Scientist: The target is a non-heme iron oxygenase ferredoxin subunit from Pseudomonadota: MSAWTDIGAAADLADSARLLAEIDGYYLQCVQVGGDLYAFEDRCTHDDAPLDDAEIEGREIICPRHGSRFCLRTGAALTPPAYEPLRIFEVRQHGDRIEVRAP

The starting nanobody is: EVQVVESGGGLVQPGGSLRLSCAASGFTFNEFISRMAWYRQAPGNQHERVAVIFIGGSTEYRDSVKGRFTISRDNAKNTGYLQMNSLKSEDTAVYYCATLVLSEGRNYYSKKYWGQGTQVTVSS

Computed backbone of the complex, before any changes:
Amino acid sequence: MSAWTDIGAAADLADSARLLAEIDGYYLQCVQVGGDLYAFEDRCTHDDAPLDDAEIEGREIICPRHGSRFCLRTGAALTPPAYEPLRIFEVRQHGDRIEVRAP
Amino acid sequence: EVQVVESGGGLVQPGGSLRLSCAASGFTFNEFISRMAWYRQAPGNQHERVAVIFIGGSTEYRDSVKGRFTISRDNAKNTGYLQMNSLKSEDTAVYYCATLVLSEGRNYYSKKYWGQGTQVTVSS
């Protein structure tokens, strides 16, 4: 049974920081866009590039190395060269904290 | 608040060289620069990352600038540099320094800070 893991303060997300964590061997980031929370593996599926400095446009994250775009909601790889989706984590705000769990 | 200030842009002939500087300041005690990167944007195009240097010294370059551009950093001064040699007209752009700042401690966060940009024009 997956447990919720506290990964940081909701206030940091409101200040446009991204929360970073390691859960079950996965490095993940959590972002807030338009009041919505998204948590996903911090790894481009094309070549394992980190995504913690990747630009976000609307609800898409763009790998800075080769420009693959991923849907933040579903993880879907929207443009080449990535083919596989990002791993998505469940995320919630619990009080003033942000919590995630593996699907 | 973290500030990032670029300098060193200008007008240069094809085949020439420029050196860009990126000075970062205003960190709190628990923050550090994980990486510094240079992006560029020409009119009508999206931002593209041309080079990045990580805290450990490793670097990555966009294929179109490999062998011509060299990124470096001086951790004591919180300053990064982009040495641009053998400049071509397609290198004409506004160049932006981006600094990824990470926290230490119980909660790990990252935040990216941008400078205002410096114009590089390569024209015969």

All structures and effects on binding here are computational predictions, not measurements.

Numbering sequentially along each chain, if we mutate the binder's serine 110 to tryptophan, do we lose affinity?

Colleague: Yes, predicted affinity falls. Ser110, in CDR3, makes a backbone-to-backbone hydrogen bond with the target's Arg18. With tryptophan, the binder cannot be placed reliably, perhaps because the large ring crowds that pairing.

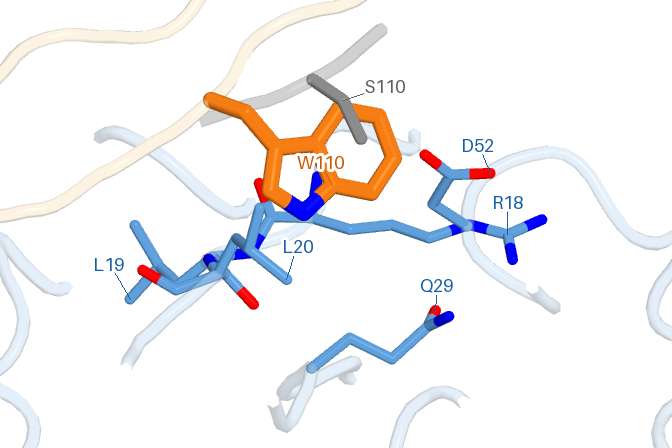
Serine 110 to tryptophan, with the old side chain gray, the new one orange and target residues, including Arg18 and Leu20, blue. Here and below, any dashes link polar atoms that lie close in one sampled model; the text follows the consensus of the predictions, so the two can differ.

Scientist: What consequence does glutamate 60 to tyrosine have for binding?

Colleague: Modelled binding becomes weaker. This CDR2 glutamate forms a salt bridge with the target's Arg65. Neutral tyrosine cannot, which may explain why the variant's placement is uncertain.

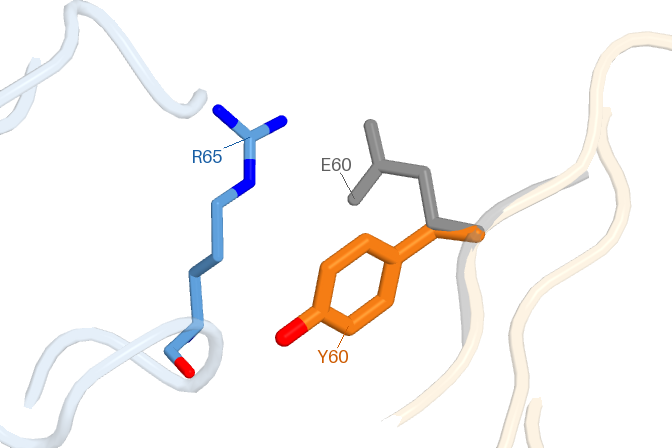
Glutamate 60 to tyrosine, overlaid on the earlier pose beside target Arg65.

Scientist: Does lysine 112 to tyrosine cost us anything?

Colleague: Yes, it costs predicted affinity. Lys112 in CDR3 forms a salt bridge with the target's Glu55 and hydrogen-bonds to its Asp53 backbone. Tyrosine gives no dependable arrangement, suggesting that this acidic patch needs a positive partner.

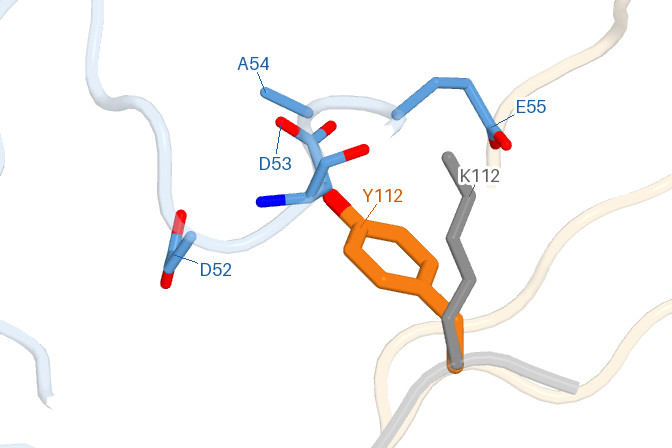
Lysine 112 to tyrosine, overlaid on the earlier pose near target Asp53 and Glu55.

Scientist: If we mutate tyrosine 109 to arginine, do we lose affinity?

Colleague: No, the computed gain is large. Both CDR3 residues rest against the target's Asp12 and Ala17, but arginine adds a hydrogen bond to the Asp12 backbone, and its charge probably suits the acidic surroundings. Although the binder's Lys111 loses its salt bridge with target Asp15, this variant replaces the start as our template.

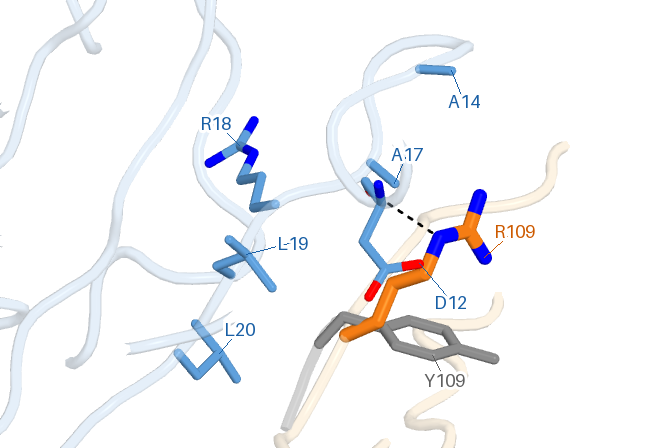
Tyrosine 109 to arginine, near target Asp12 and Ala17.

Scientist: What does arginine 109 to asparagine do to binding?

Colleague: Predicted binding becomes far weaker, and no clear docking emerges. Short, neutral asparagine probably lacks the reach and charge that suit the target's Asp12. Arginine stays.

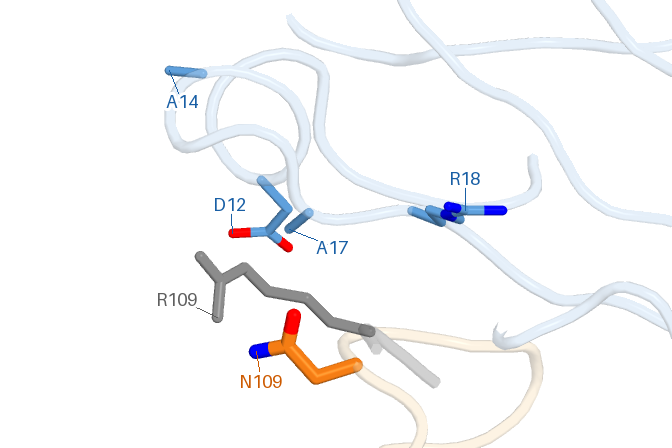
Arginine 109 to asparagine, near target Asp12 and Ala17.

Scientist: Does asparagine 107 to lysine cost us anything?

Colleague: Yes, much of the modelled affinity. In the template, this CDR3 asparagine lies against the target's Ile7. Lysine keeps that contact and adds a salt bridge to target Asp6, but it also approaches target Arg97, where repulsion may outweigh the gain.

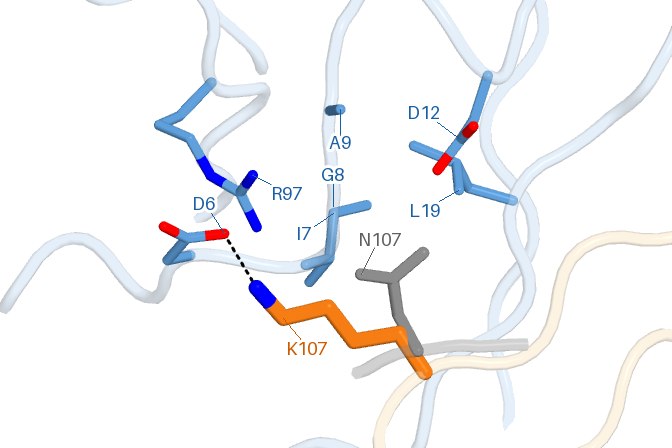
Asparagine 107 to lysine, among target Asp6, Ile7 and Arg97.

Scientist: If we mutate asparagine 107 to isoleucine, do we lose affinity?

Colleague: Yes, predicted affinity falls sharply, and the complex becomes uncertain. Isoleucine might seem a match for the target's Ile7, but a branched, nonpolar side chain may fit poorly among the charged residues nearby.

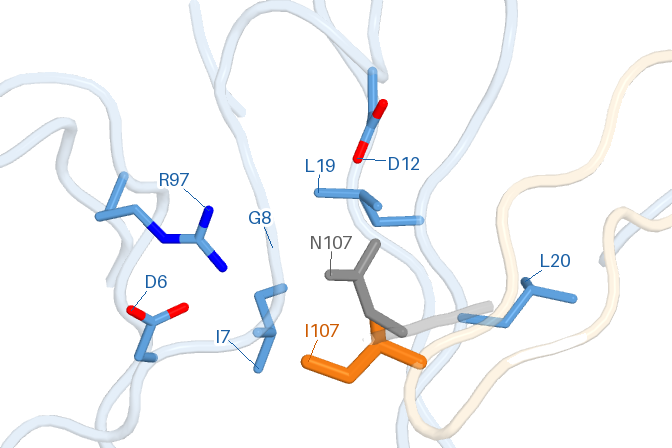
Asparagine 107 to isoleucine, near target Ile7, Gly8 and Arg97.

Scientist: What consequence does asparagine 107 to aspartate have?

Colleague: Computed binding is far weaker, without a trustworthy placement. Aspartate keeps the shape but trades a hydrogen-bond donor for a negative charge. Together, these variants suggest that the site prefers a small, neutral amide.

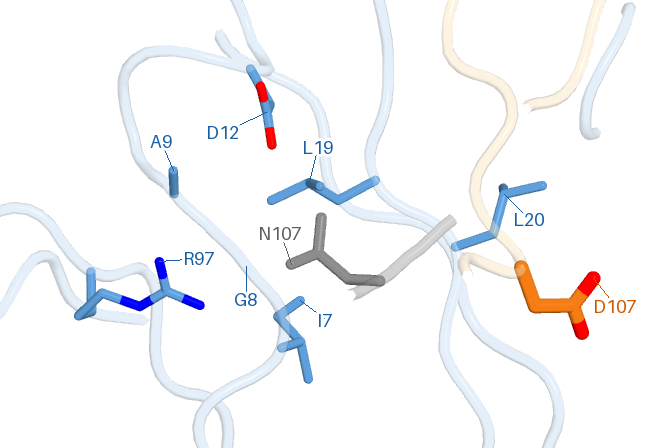
Asparagine 107 to aspartate, overlaid on the earlier pose near target Ile7, Asp12 and Arg97.

Scientist: Does serine 110 to glycine cost us anything?

Colleague: Yes, the predicted loss is large. The template's serine pairs with the target's Arg18 backbone and also rests against its Leu20. Glycine leaves the docking unresolved, possibly because it removes that packing and loosens the backbone.

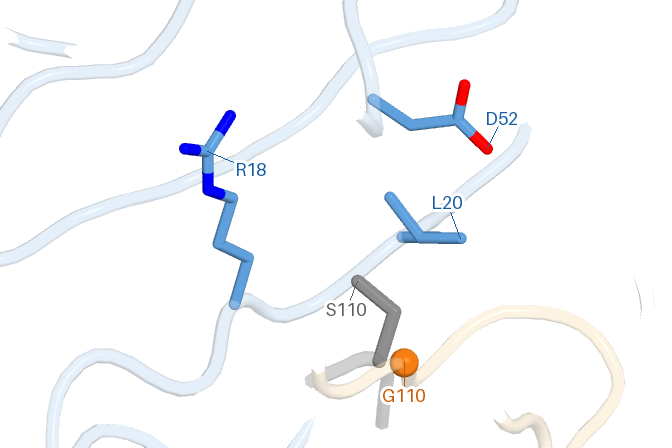
Serine 110 to glycine, overlaid on the earlier pose beside target Arg18 and Leu20.

Scientist: If we mutate leucine 102 to aspartate, do we lose affinity?

Colleague: Yes, modelled affinity drops steeply. Leu102 in CDR3 only grazes the target's Leu20. With aspartate, the binder docks differently and brushes target Ala17 instead. Such faint contacts don't explain the loss, though negative charge may be unwelcome near this acidic surface.

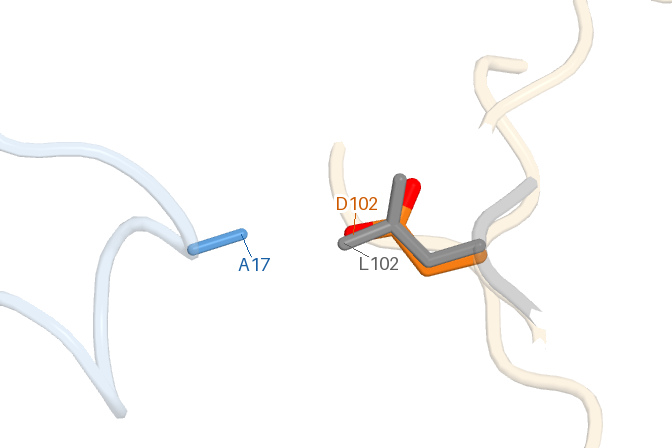
Leucine 102 to aspartate near target Ala17, with the old binder overlaid on the new pose.

Scientist: How does leucine 102 to phenylalanine affect binding?

Colleague: Predicted binding is about unchanged. The ring makes fuller contact with the target's Leu20, while the binder's Arg35 loses its salt bridge to target Asp53. The effects may cancel, and the template keeps leucine.

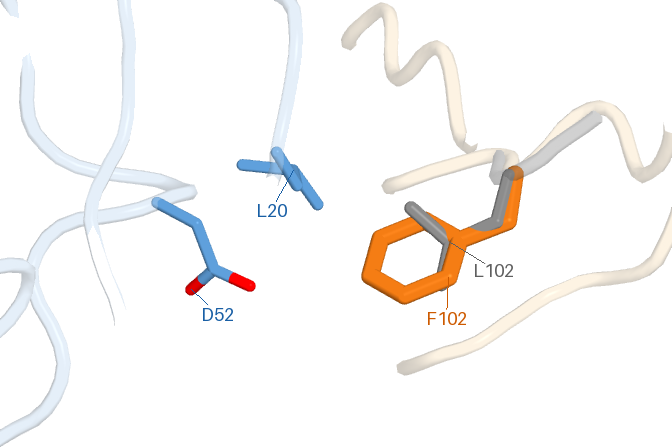
Leucine 102 to phenylalanine, near target Leu20 and Asp52.

Scientist: Do tyrosine 108 to methionine and serine 110 to alanine, together, cost us anything?

Colleague: No, they gain predicted affinity, and both enter the template. These CDR3 positions keep their backbone hydrogen bonds, 108 to target Leu20 and 110 to target Arg18, and both still lie against Leu20. The unchanged contacts don't explain the gain, and neither mutation can be credited alone.

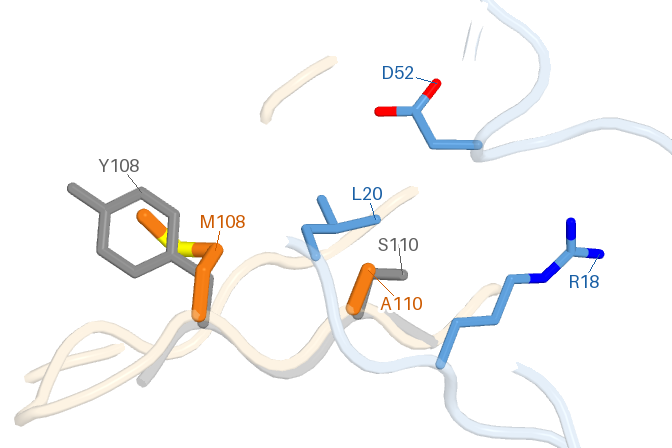
Tyrosine 108 to methionine and serine 110 to alanine, beside target Arg18 and Leu20.

Scientist: If we combine leucine 102 to methionine with arginine 109 to methionine, do we lose affinity?

Colleague: Yes, computed affinity falls greatly, and the binder shifts. Met102 only skims the target's Leu20 and Asp52. Met109 still touches target Asp12 but loses the hydrogen bond to its backbone and the contact with Ala17. Losing arginine is a plausible cause, though this pair doesn't isolate it.

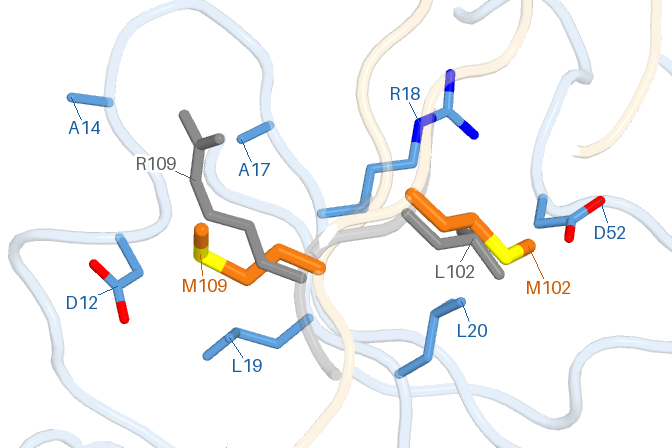
Leucine 102 to methionine and arginine 109 to methionine, near target Asp12, Ala17, Leu20 and Asp52.

Scientist: What consequence does arginine 35 to alanine have?

Colleague: Binding is expected to be far weaker. This CDR1 arginine forms salt bridges with the target's Asp52 and Asp53 and leans on the latter. Alanine yields no convincing complex, suggesting that these bridges anchor the binder to the acidic loop.

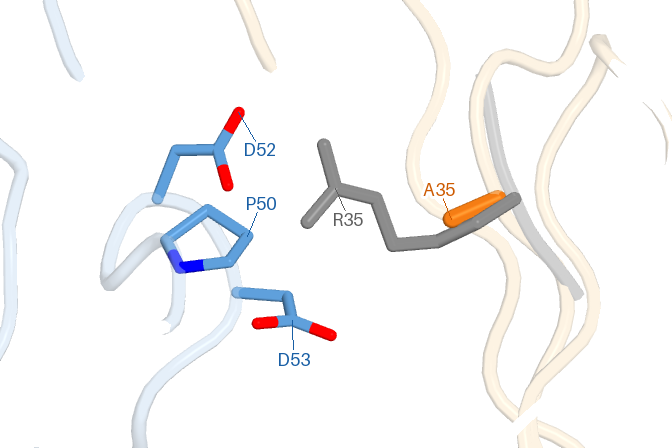
Arginine 35 to alanine, overlaid on the earlier pose near target Asp52 and Asp53.

Scientist: Does serine 103 to arginine cost us anything?

Colleague: No, modelled binding strengthens. This CDR3 serine has no consistent contact with the target, whereas arginine reaches its Asp12 to form a salt bridge, the likely source of the gain. Arg103 joins the template.

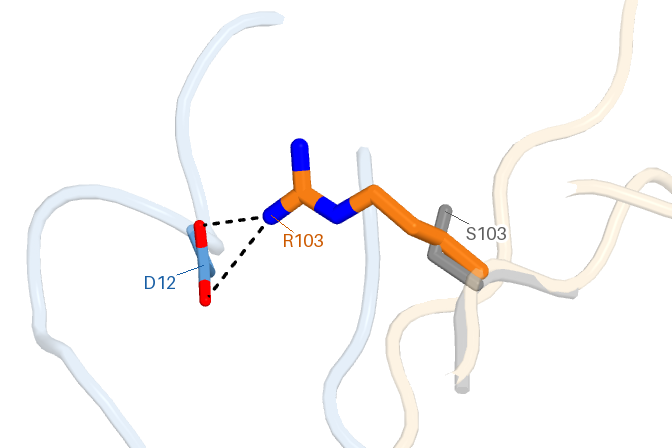
Serine 103 to arginine, beside target Asp12.

Scientist: If we mutate methionine 108 to leucine, do we lose affinity?

Colleague: No, predicted affinity is roughly kept. Leucine preserves both the backbone hydrogen bond and the packing with the target's Leu20, so either hydrophobic side chain seems to serve. The template retains methionine.

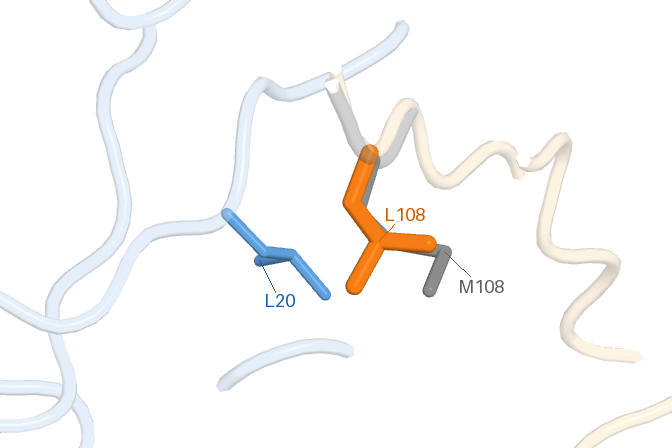
Methionine 108 to leucine, beside target Leu20.

Scientist: What does leucine 102 to aspartate do on this template?

Colleague: Computed binding again becomes far weaker, this time without a settled placement. Leucine's glancing contact with target Leu20 explains little. It may instead help shape CDR3 in a way aspartate cannot.

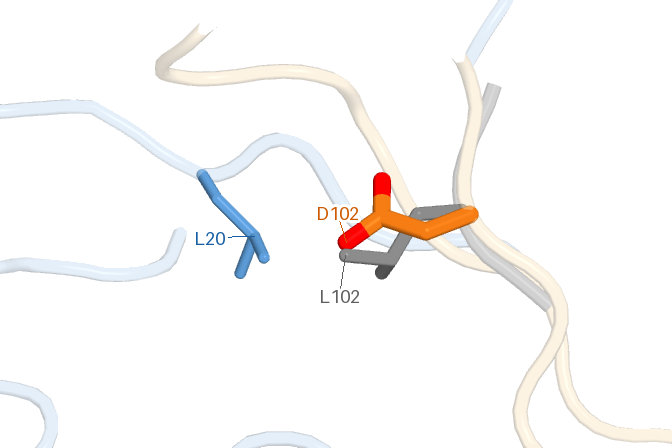
Leucine 102 to aspartate, overlaid on the earlier pose beside target Leu20.

Scientist: Which design ranks best overall?

Colleague: The one carrying Arg103, Met108, Arg109 and Ala110. Its interface is confidently modelled, and its predicted binding is far better than the start's: EVQVVESGGGLVQPGGSLRLSCAASGFTFNEFISRMAWYRQAPGNQHERVAVIFIGGSTEYRDSVKGRFTISRDNAKNTGYLQMNSLKSEDTAVYYCATLVLREGRNMRAKKYWGQGTQVTVSS

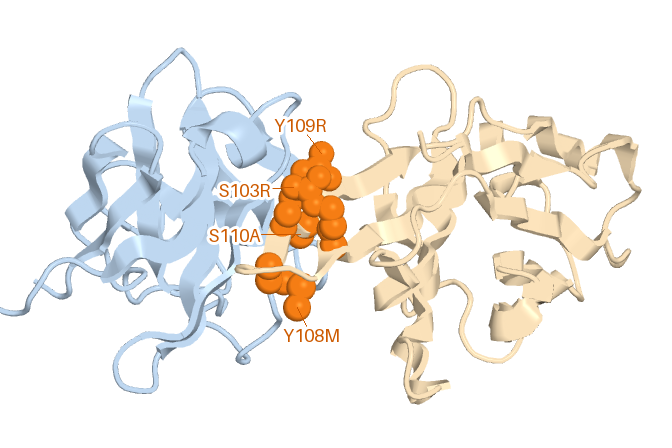
The final complex, with the target pale blue, the binder pale orange and side chains that differ from the start as orange spheres.

Scientist: What does this target want from a binder?

Colleague: The predictions favor positive side chains facing its acidic residues. The binder's Arg35, Arg49 and Lys112 engage the target patch of Asp52, Asp53 and Glu55, and its Arg106 meets target Asp6. Arg103 forms a salt bridge with target Asp12, and Arg109 packs there too, though without its earlier hydrogen bond. The charges reverse where the binder's Glu60 meets target Arg65.

They also favor backbone pairing with the target strand from Arg18 to Leu20, with methionine or leucine at binder position 108 and a small side chain, such as alanine, at 110. Asparagine is preferred at 107, where it hydrogen-bonds to the target's Ile7 backbone and Arg97 in the best design, and leucine or phenylalanine suits 102.

The predictions argue against removing the charges at binder positions 35, 60, 109 or 112, putting tryptophan or glycine at 110, putting lysine, isoleucine or aspartate at 107, and putting aspartate at 102.